A nanobody against a Caldivirga DsrE family protein

A lysine, set in a loop between a nearby aspartate and a proline, marks this site on the target, a DsrE family protein from an unclassified Caldivirga. Helices flank the loop. All structures and binding outcomes here come from computer prediction, not measurement.

Target sequence: MVKVLFLIMSGDQKMDLALRMAAASVANKRFDDLKVIFFGPSQERLLNLQGQAKEDFDMLLKSGNVDSACVNYAKGKGIDSSLLKLKLDLKPAGDRLAYYVNNGYQVLTF

Starting nanobody: QVQLVESGGGLVQPGRSLRLSCAASGYNIEYFSTAWYRQAPGKQRELVASIIGEDDISYADSVKGRFTISRDNGKNTVYLQMNSLKPEDTAVYYCNVGRDEYWGQGTQVTVSS

Computed backbone of the complex, before any changes:
């Protein structure tokens, strides 16, 4: 089985579907590993996530499947402190993307 | 890249104190989860203390009230103040940054008469 990176950029229902798919994929062991990076508008939507999408995010975070949200975007939007309160790490998204690609992860973008 | 340098370990008598330091370079530790783990001979590595997010601090039950984790963002350093040390605290202590991503080399703490 392969390793995948979910690069979630969209700040709308596409993100909610990506979280649903990621959480289900982890629960059903569809991949050898699954990691999530939030980059861009999705980071803003995290602050107001509700319902199933919130549950899916919380499960992914607790199970160690969330790598980070982008530090530069967060600082540029003034939401870095708010994202830290969600217990996220903030990392340079480009460096993290490169790390996963160089380690054999296939990238799926949302 | 993140580099982690641990220091402050050693041999001490029971009841004494030690302060471990983990100096980080490459990234600002303010934005990462930071933690101290320990591993005694023949045992699994266990979480001792963590700082997650802005100020979410947790301790293992065995060290609560005796150990204090802190960080100095200006020095990019995380600390573990270990008071009232017991022989059971003997272990190699590891600094961890970014959850599973970055680990220090470990520093030995030995508590013995």
């Amino acid at each position: 089985m392969v390793k995948v990176l979910f690069l979630i950029m969209s700040g709308d229902q596409k993100m909610d579907l990506a979280l649903r798919m990621a959480a289900a994929s982890v629960a059903n062991k569809r991949f050898d590993d699954l990691k999530v990076i939030f980059f861009g508008p999705s980071q803003e939507r995290l602050l107001n996530l509700q319902g199933q999408a919130k549950e899916d995010f919380d499960m992914l975070l607790k199970s160690g499947n969330v790598d980070s949200a982008c530090v530069n975007y967060a600082k540029g939007k003034g939401i870095d402190s708010s994202l830290l309160k969600l217990k996220l790490d903030l990392k340079p998204a480009g460096d993290r993307l490169a790390y996963y690609v160089n380690n054999g992860y296939q990238v799926l973008t949302f | 890249q993140v580099q982690l340098v641990e220091s402050g370990g050693g041999l001490v008598q029971p009841g004494r104190s030690l302060r471990l330091s983990c100096a980080a370079s490459g990234y600002n530790i303010e934005y990462f989860s930071t933690a101290w783990y320990r591993q005694a001979p023949g045992k699994q590595r266990e979480l001792v203390a963590s700082i997650i997010g802005e100020d979410d601090i947790s301790y293992a039950d065995s060290v609560k009230g005796r150990f204090t984790i802190s960080r100095d963002n200006g020095k990019n350093t995380v600390y573990l103040q270990m008071n009232s040390l017991k022989p059971e605290d003997t272990a190699v202590y590891y600094c961890n940054v970014g959850r599973d991503e970055y680990w220090g080399q470990g520093t030995q703490v030995t508590v013995s008469s």

Residues are numbered sequentially along each chain, not by an antibody scheme. The nanobody's binding loops are CDR1, CDR2 and CDR3, and every substitution is in this binder. The starting design is the current lead until a variant improves on it.

Problem: How does G98S, in CDR3, bind compared with the current lead?

Solution: It is predicted to bind about as well. Gly98 only grazes the target's Asp89 and Lys91. Serine adds a hydrogen bond to Lys91, without evident benefit, and is not kept.

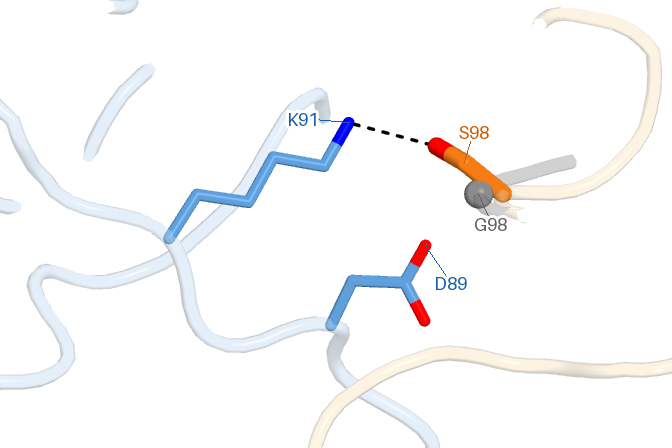
G98S near the target's Asp89 and Lys91, with the old side chain gray, the new one orange and target residues blue. Dashes in these pictures mark polar contacts in a single prediction; the description keeps to bonds found in a majority of the models.

Problem: After S33H, in CDR1, does binding go down?

Solution: Yes, predicted binding goes down. Ser33 hydrogen-bonds to the target's Asp89 through both backbone and side chain. Histidine yields no reliable pose, perhaps because its ring cannot fit this close pairing. Serine stays.

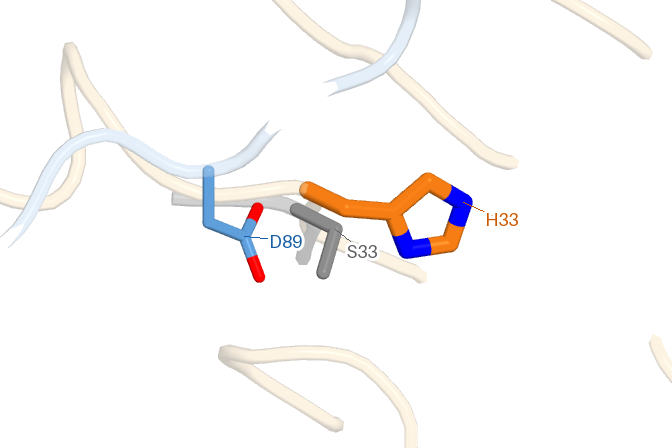
S33H beside the target's Asp89.

Problem: Could Y31W/I52W/G98I, spanning all three loops, give a tighter hold?

Solution: No, the modelled hold is looser, and the set is dropped. Tyr31 normally rests on the target's Val71, Lys75, Leu84 and Leu90 and hydrogen-bonds to Asp80, while the binder's Ile52 lies against target Lys87. Three larger side chains may crowd the interface, but without a trustworthy pose none can be singled out.

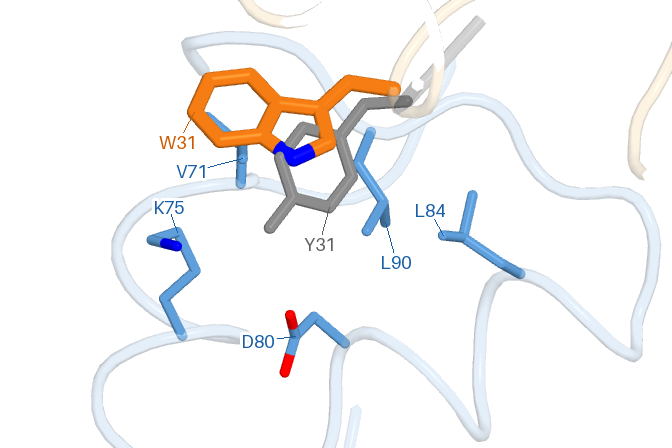
Y31W among the target's Val71, Lys75, Asp80, Leu84 and Leu90.

Problem: Does F32R, in CDR1, strengthen, weaken or preserve binding?

Solution: It strengthens binding, by this estimate, and becomes the current lead. Phenylalanine lies on the target's Lys91, whereas arginine reaches Asp89, and the binder's Glu101 now packs against Lys91. A non-aromatic chain may fit this loop better.

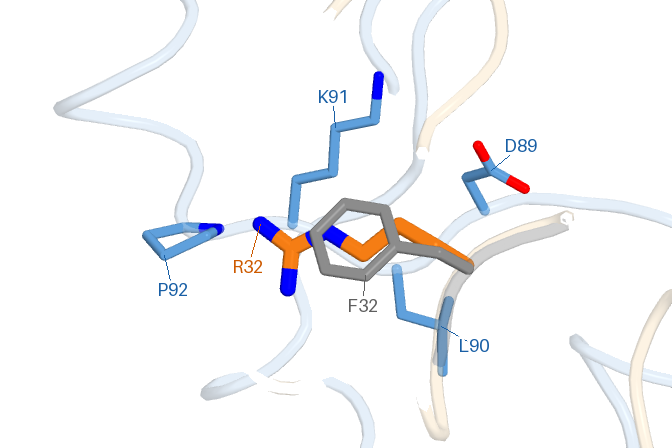
F32R beside the target's Asp89, Leu90, Lys91 and Pro92.

Problem: How does E54I, in CDR2, compare with the current lead?

Solution: It is predicted to bind more tightly and is carried forward. Glutamate makes no lasting contact, while isoleucine settles on the target's helical Ser81, Leu84 and Lys85. The leucine and the lysine's hydrocarbon stem plausibly offer a surface for a hydrophobic partner.

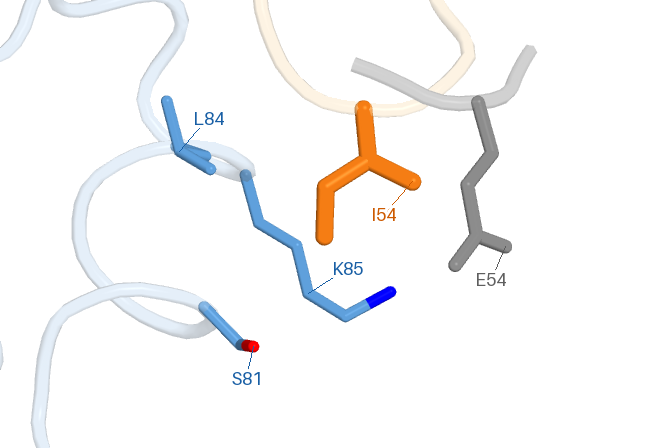
E54I facing the target's Ser81, Leu84 and Lys85.

Problem: Does binding fall with I54F?

Solution: No, it stays level in the prediction. Phenylalanine keeps the contact with target Leu84 and adds a backbone hydrogen bond to it, but leaves Ser81 and Lys85. The trade appears even, and isoleucine remains.

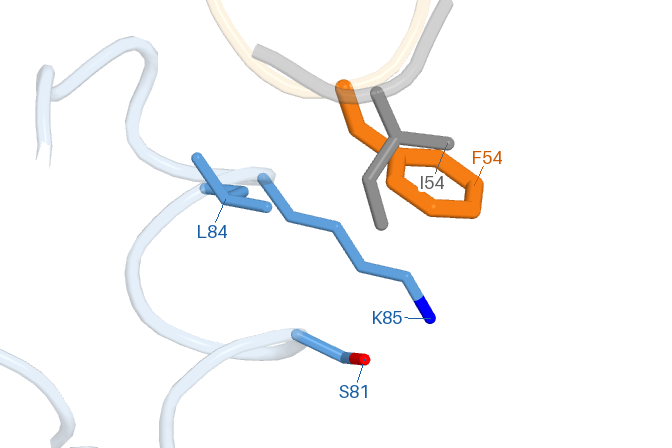
I54F facing the target's Ser81, Leu84 and Lys85.

Problem: Could R32I/D100S, in CDR1 and CDR3, tighten the hold?

Solution: Yes, a tighter hold is predicted, and both are kept. Ile32 still touches target Asp89, so that contact needs no positive charge, but gives up the contact arginine has with Lys91 in the lead. The binder's Tyr27 gains packing on target Lys91 and Pro92, while its Glu101 trades Lys91 for target Tyr99. Position 100 has no stable contact either way, and the credit cannot be divided.

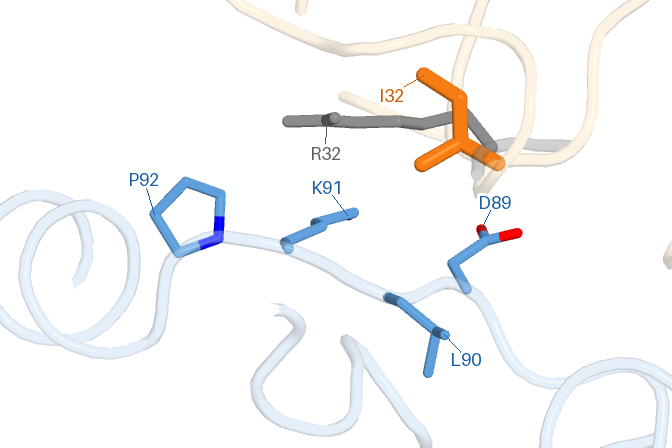
R32I beside the target's Asp89, Leu90, Lys91 and Pro92.

Problem: What is your best estimate for Y27D/G98H, in CDR1 and CDR3?

Solution: Binding is preserved, by this estimate, and the lead stands. Tyr27 packs on the target's Lys91 and Pro92 and hydrogen-bonds to Arg96. Aspartate exchanges all this for a salt bridge to Lys91. His98 hydrogen-bonds to target Asp67 and Asp89, so gains there may offset losses at position 27.

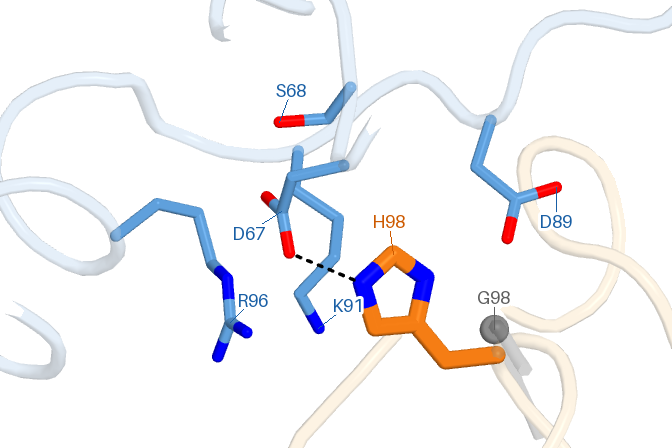
G98H among the target's Asp67, Asp89, Lys91 and Arg96.

Problem: How does I32Y bind relative to the current lead?

Solution: It is expected to bind more weakly and is discarded. Like the original phenylalanine, tyrosine lies on target Lys91 instead of Asp89, and the binder's Tyr27 loses its own contact with that lysine. Rings seem poorly suited to position 32.

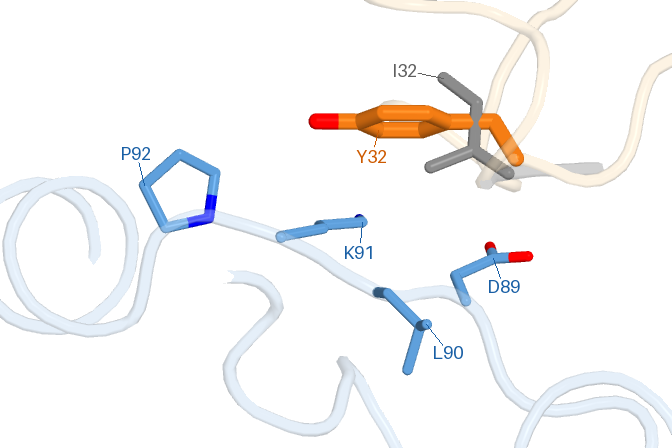
I32Y beside the target's Asp89, Leu90, Lys91 and Pro92.

Problem: After I32L/G98S/S100G, does binding go down?

Solution: No, predicted binding goes up, making this the current lead. Leu32 spans the target's Asp89 and Lys91, Ser98 hydrogen-bonds to Lys91, and position 100 remains out of steady contact. The binder's Tyr31 meanwhile loses its hold on target Lys75 and its hydrogen bond to Asp80. Leucine's reach may help, but this round does not isolate it.

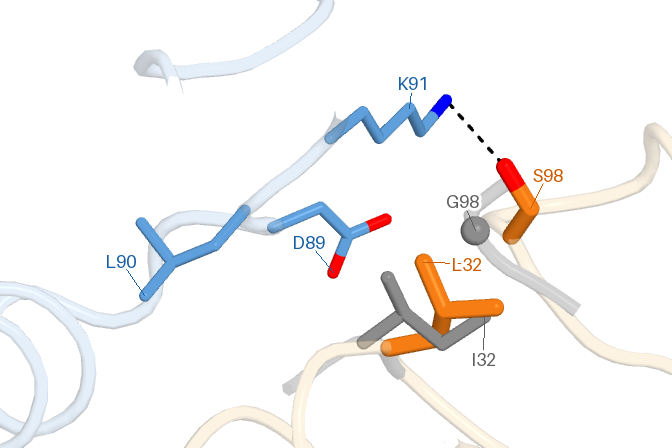
I32L and G98S near the target's Asp89, Leu90 and Lys91.

Problem: Could L32I/T34S/I54L/S98A, across all three loops, give a tighter hold?

Solution: No, the computed hold is looser, and none is kept. Ala98 cannot make serine's hydrogen bond to target Lys91, and the binder's Tyr27 loses contacts with target Leu90 and Pro92. Ile32 retains leucine's partners, and position 34 stays off the interface. Leu54 drops target Ser81 but adds a backbone hydrogen bond to Leu84. The losses around the target loop may explain the decline.

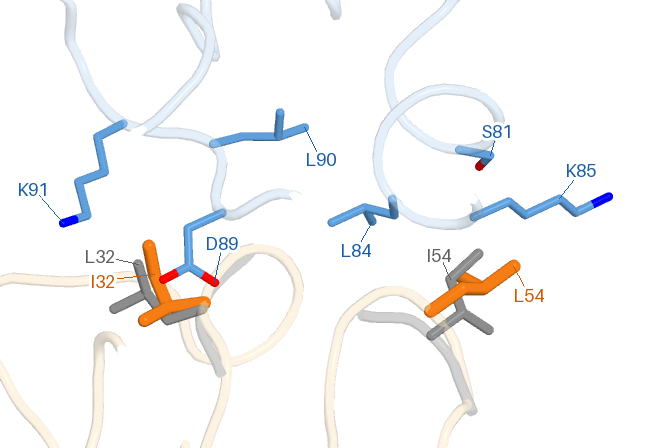
I54L and L32I with the target's Ser81, Leu84, Lys85, Asp89, Leu90 and Lys91.

Problem: Does N28A/I29V/I54L/S58D, in CDR1 and CDR2, strengthen, weaken or preserve binding?

Solution: It strengthens predicted binding and becomes the current lead. Leu54 again packs on the target's Leu84 and Lys85, with the backbone bond to Leu84. The other three positions make no steady contact, though the binder's Tyr27 gains packing on target Lys91 and Arg96, and its Tyr31 regains Lys75. Since I54L also appears in the previous round, it cannot simply take the credit.

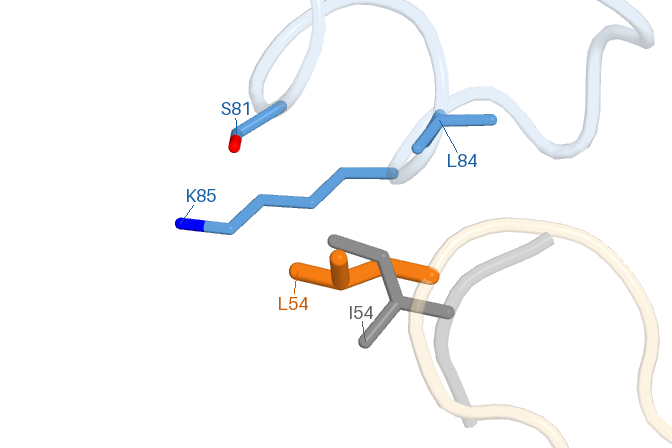
I54L facing the target's Ser81, Leu84 and Lys85.

Problem: How does Y27K compare with the current lead?

Solution: It is modelled to bind more weakly, so tyrosine stays. The ring covers the target's Lys91, Pro92 and Arg96, whereas lysine only brushes Pro92 and Asp95. Lost packing and a positive charge near basic residues are likely causes.

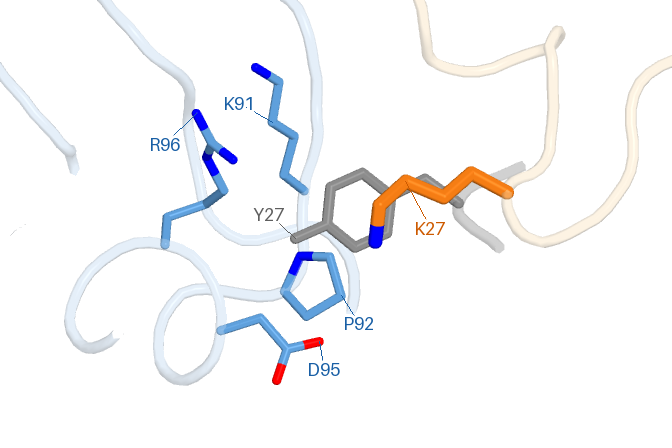
Y27K near the target's Lys91, Pro92, Asp95 and Arg96.

Problem: Does binding fall with Y27I/E30T/S33G/R99L, in CDR1 and CDR3?

Solution: Yes, predicted binding falls sharply, and the set is rejected. Ile27 loses tyrosine's packing, Gly33 keeps only the backbone bond to target Asp89, and Leu99 loses arginine's hydrogen bond to the backbone of target Lys87. Position 30 skims target Leu84 either way. The losses probably add up.

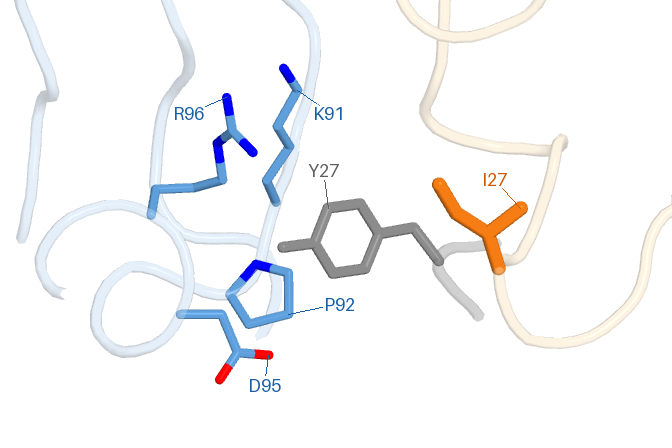
Y27I near the target's Lys91, Pro92, Asp95 and Arg96.

Problem: Could Y31K, in CDR1, tighten the hold?

Solution: No, a looser hold is predicted, and the lead is unchanged. Lysine forms a salt bridge with target Asp80 and keeps the contacts with Val71 and Leu90, including the backbone bond to the latter. It loses Lys75 and Leu84, suggesting that charge pairing cannot replace the ring's broad packing.

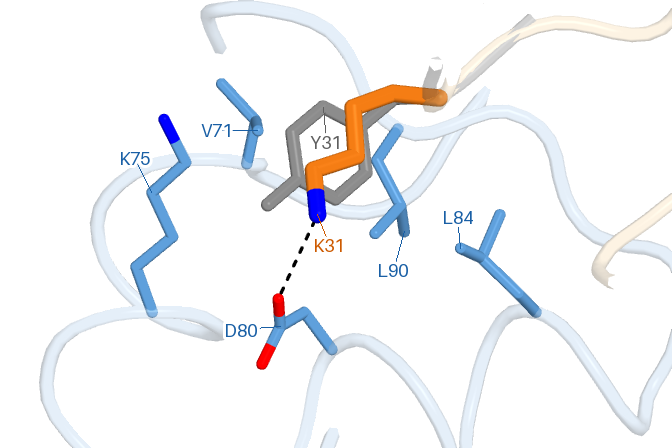
Y31K among the target's Val71, Lys75, Asp80, Leu84 and Leu90.

Problem: What is your best estimate for G53P/L54M/E101W, in CDR2 and CDR3?

Solution: Binding weakens greatly, by this estimate, and the set is dropped. No dependable pose emerges, so explanations are tentative. Tryptophan cannot make Glu101's salt bridges to the target's Lys91 and Arg96. Proline may distort CDR2 where Gly53 skirts target Leu84, Lys87 and Leu88, and methionine may disturb the neighboring fit on Leu84.

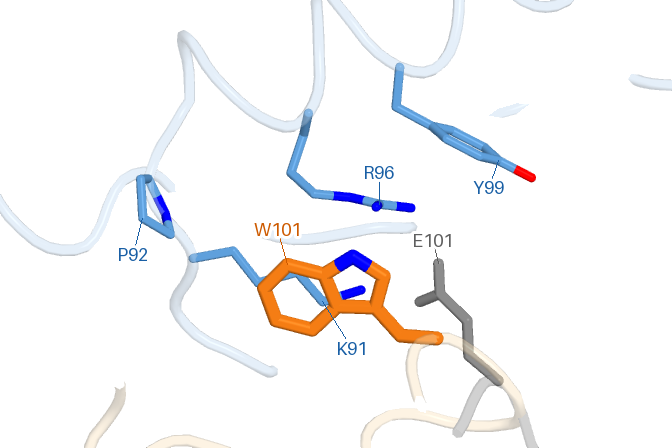
E101W near the target's Lys91, Pro92, Arg96 and Tyr99.

The best design overall comes from round twelve and carries N28A/I29V/F32L/E54L/S58D/G98S/D100G. It is predicted to bind far better than the starting nanobody, with a confidently modelled interface.

Final nanobody: QVQLVESGGGLVQPGRSLRLSCAASGYAVEYLSTAWYRQAPGKQRELVASIIGLDDIDYADSVKGRFTISRDNGKNTVYLQMNSLKPEDTAVYYCNVSRGEYWGQGTQVTVSS

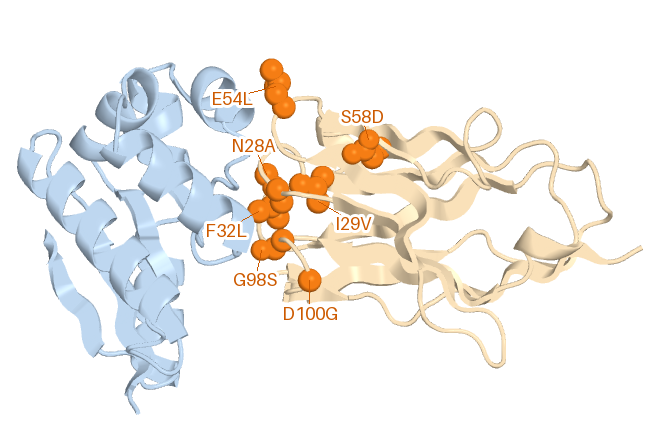
The final complex, with the target pale blue, the binder pale orange and side chains that differ from the start as orange spheres.

The predictions favor a binder that follows the target loop from Lys87 to Pro92 and covers the helices beside it. In CDR1, they favor Tyr31 against the target's Val71, Lys75, Asp80, Leu84 and Leu90, Tyr27 over Lys91, Pro92 and Arg96, a small hydroxyl at binder position 33 for Asp89, and an aliphatic chain such as leucine at position 32. In CDR2, they favor a hydrophobic residue at position 54 against target Leu84, with the binder's Ile52 and Asp56 meeting target Lys87. In CDR3, the best design uses Ser98, Arg99 and Glu101 as polar partners for target Lys91, the Lys87 backbone and Arg96, though their separate contributions are unproven.

The predictions disfavor rings at binder position 32, histidine at 33, lysine in place of Tyr27 or Tyr31, and combinations that add bulk or strip polar contacts at several positions at once.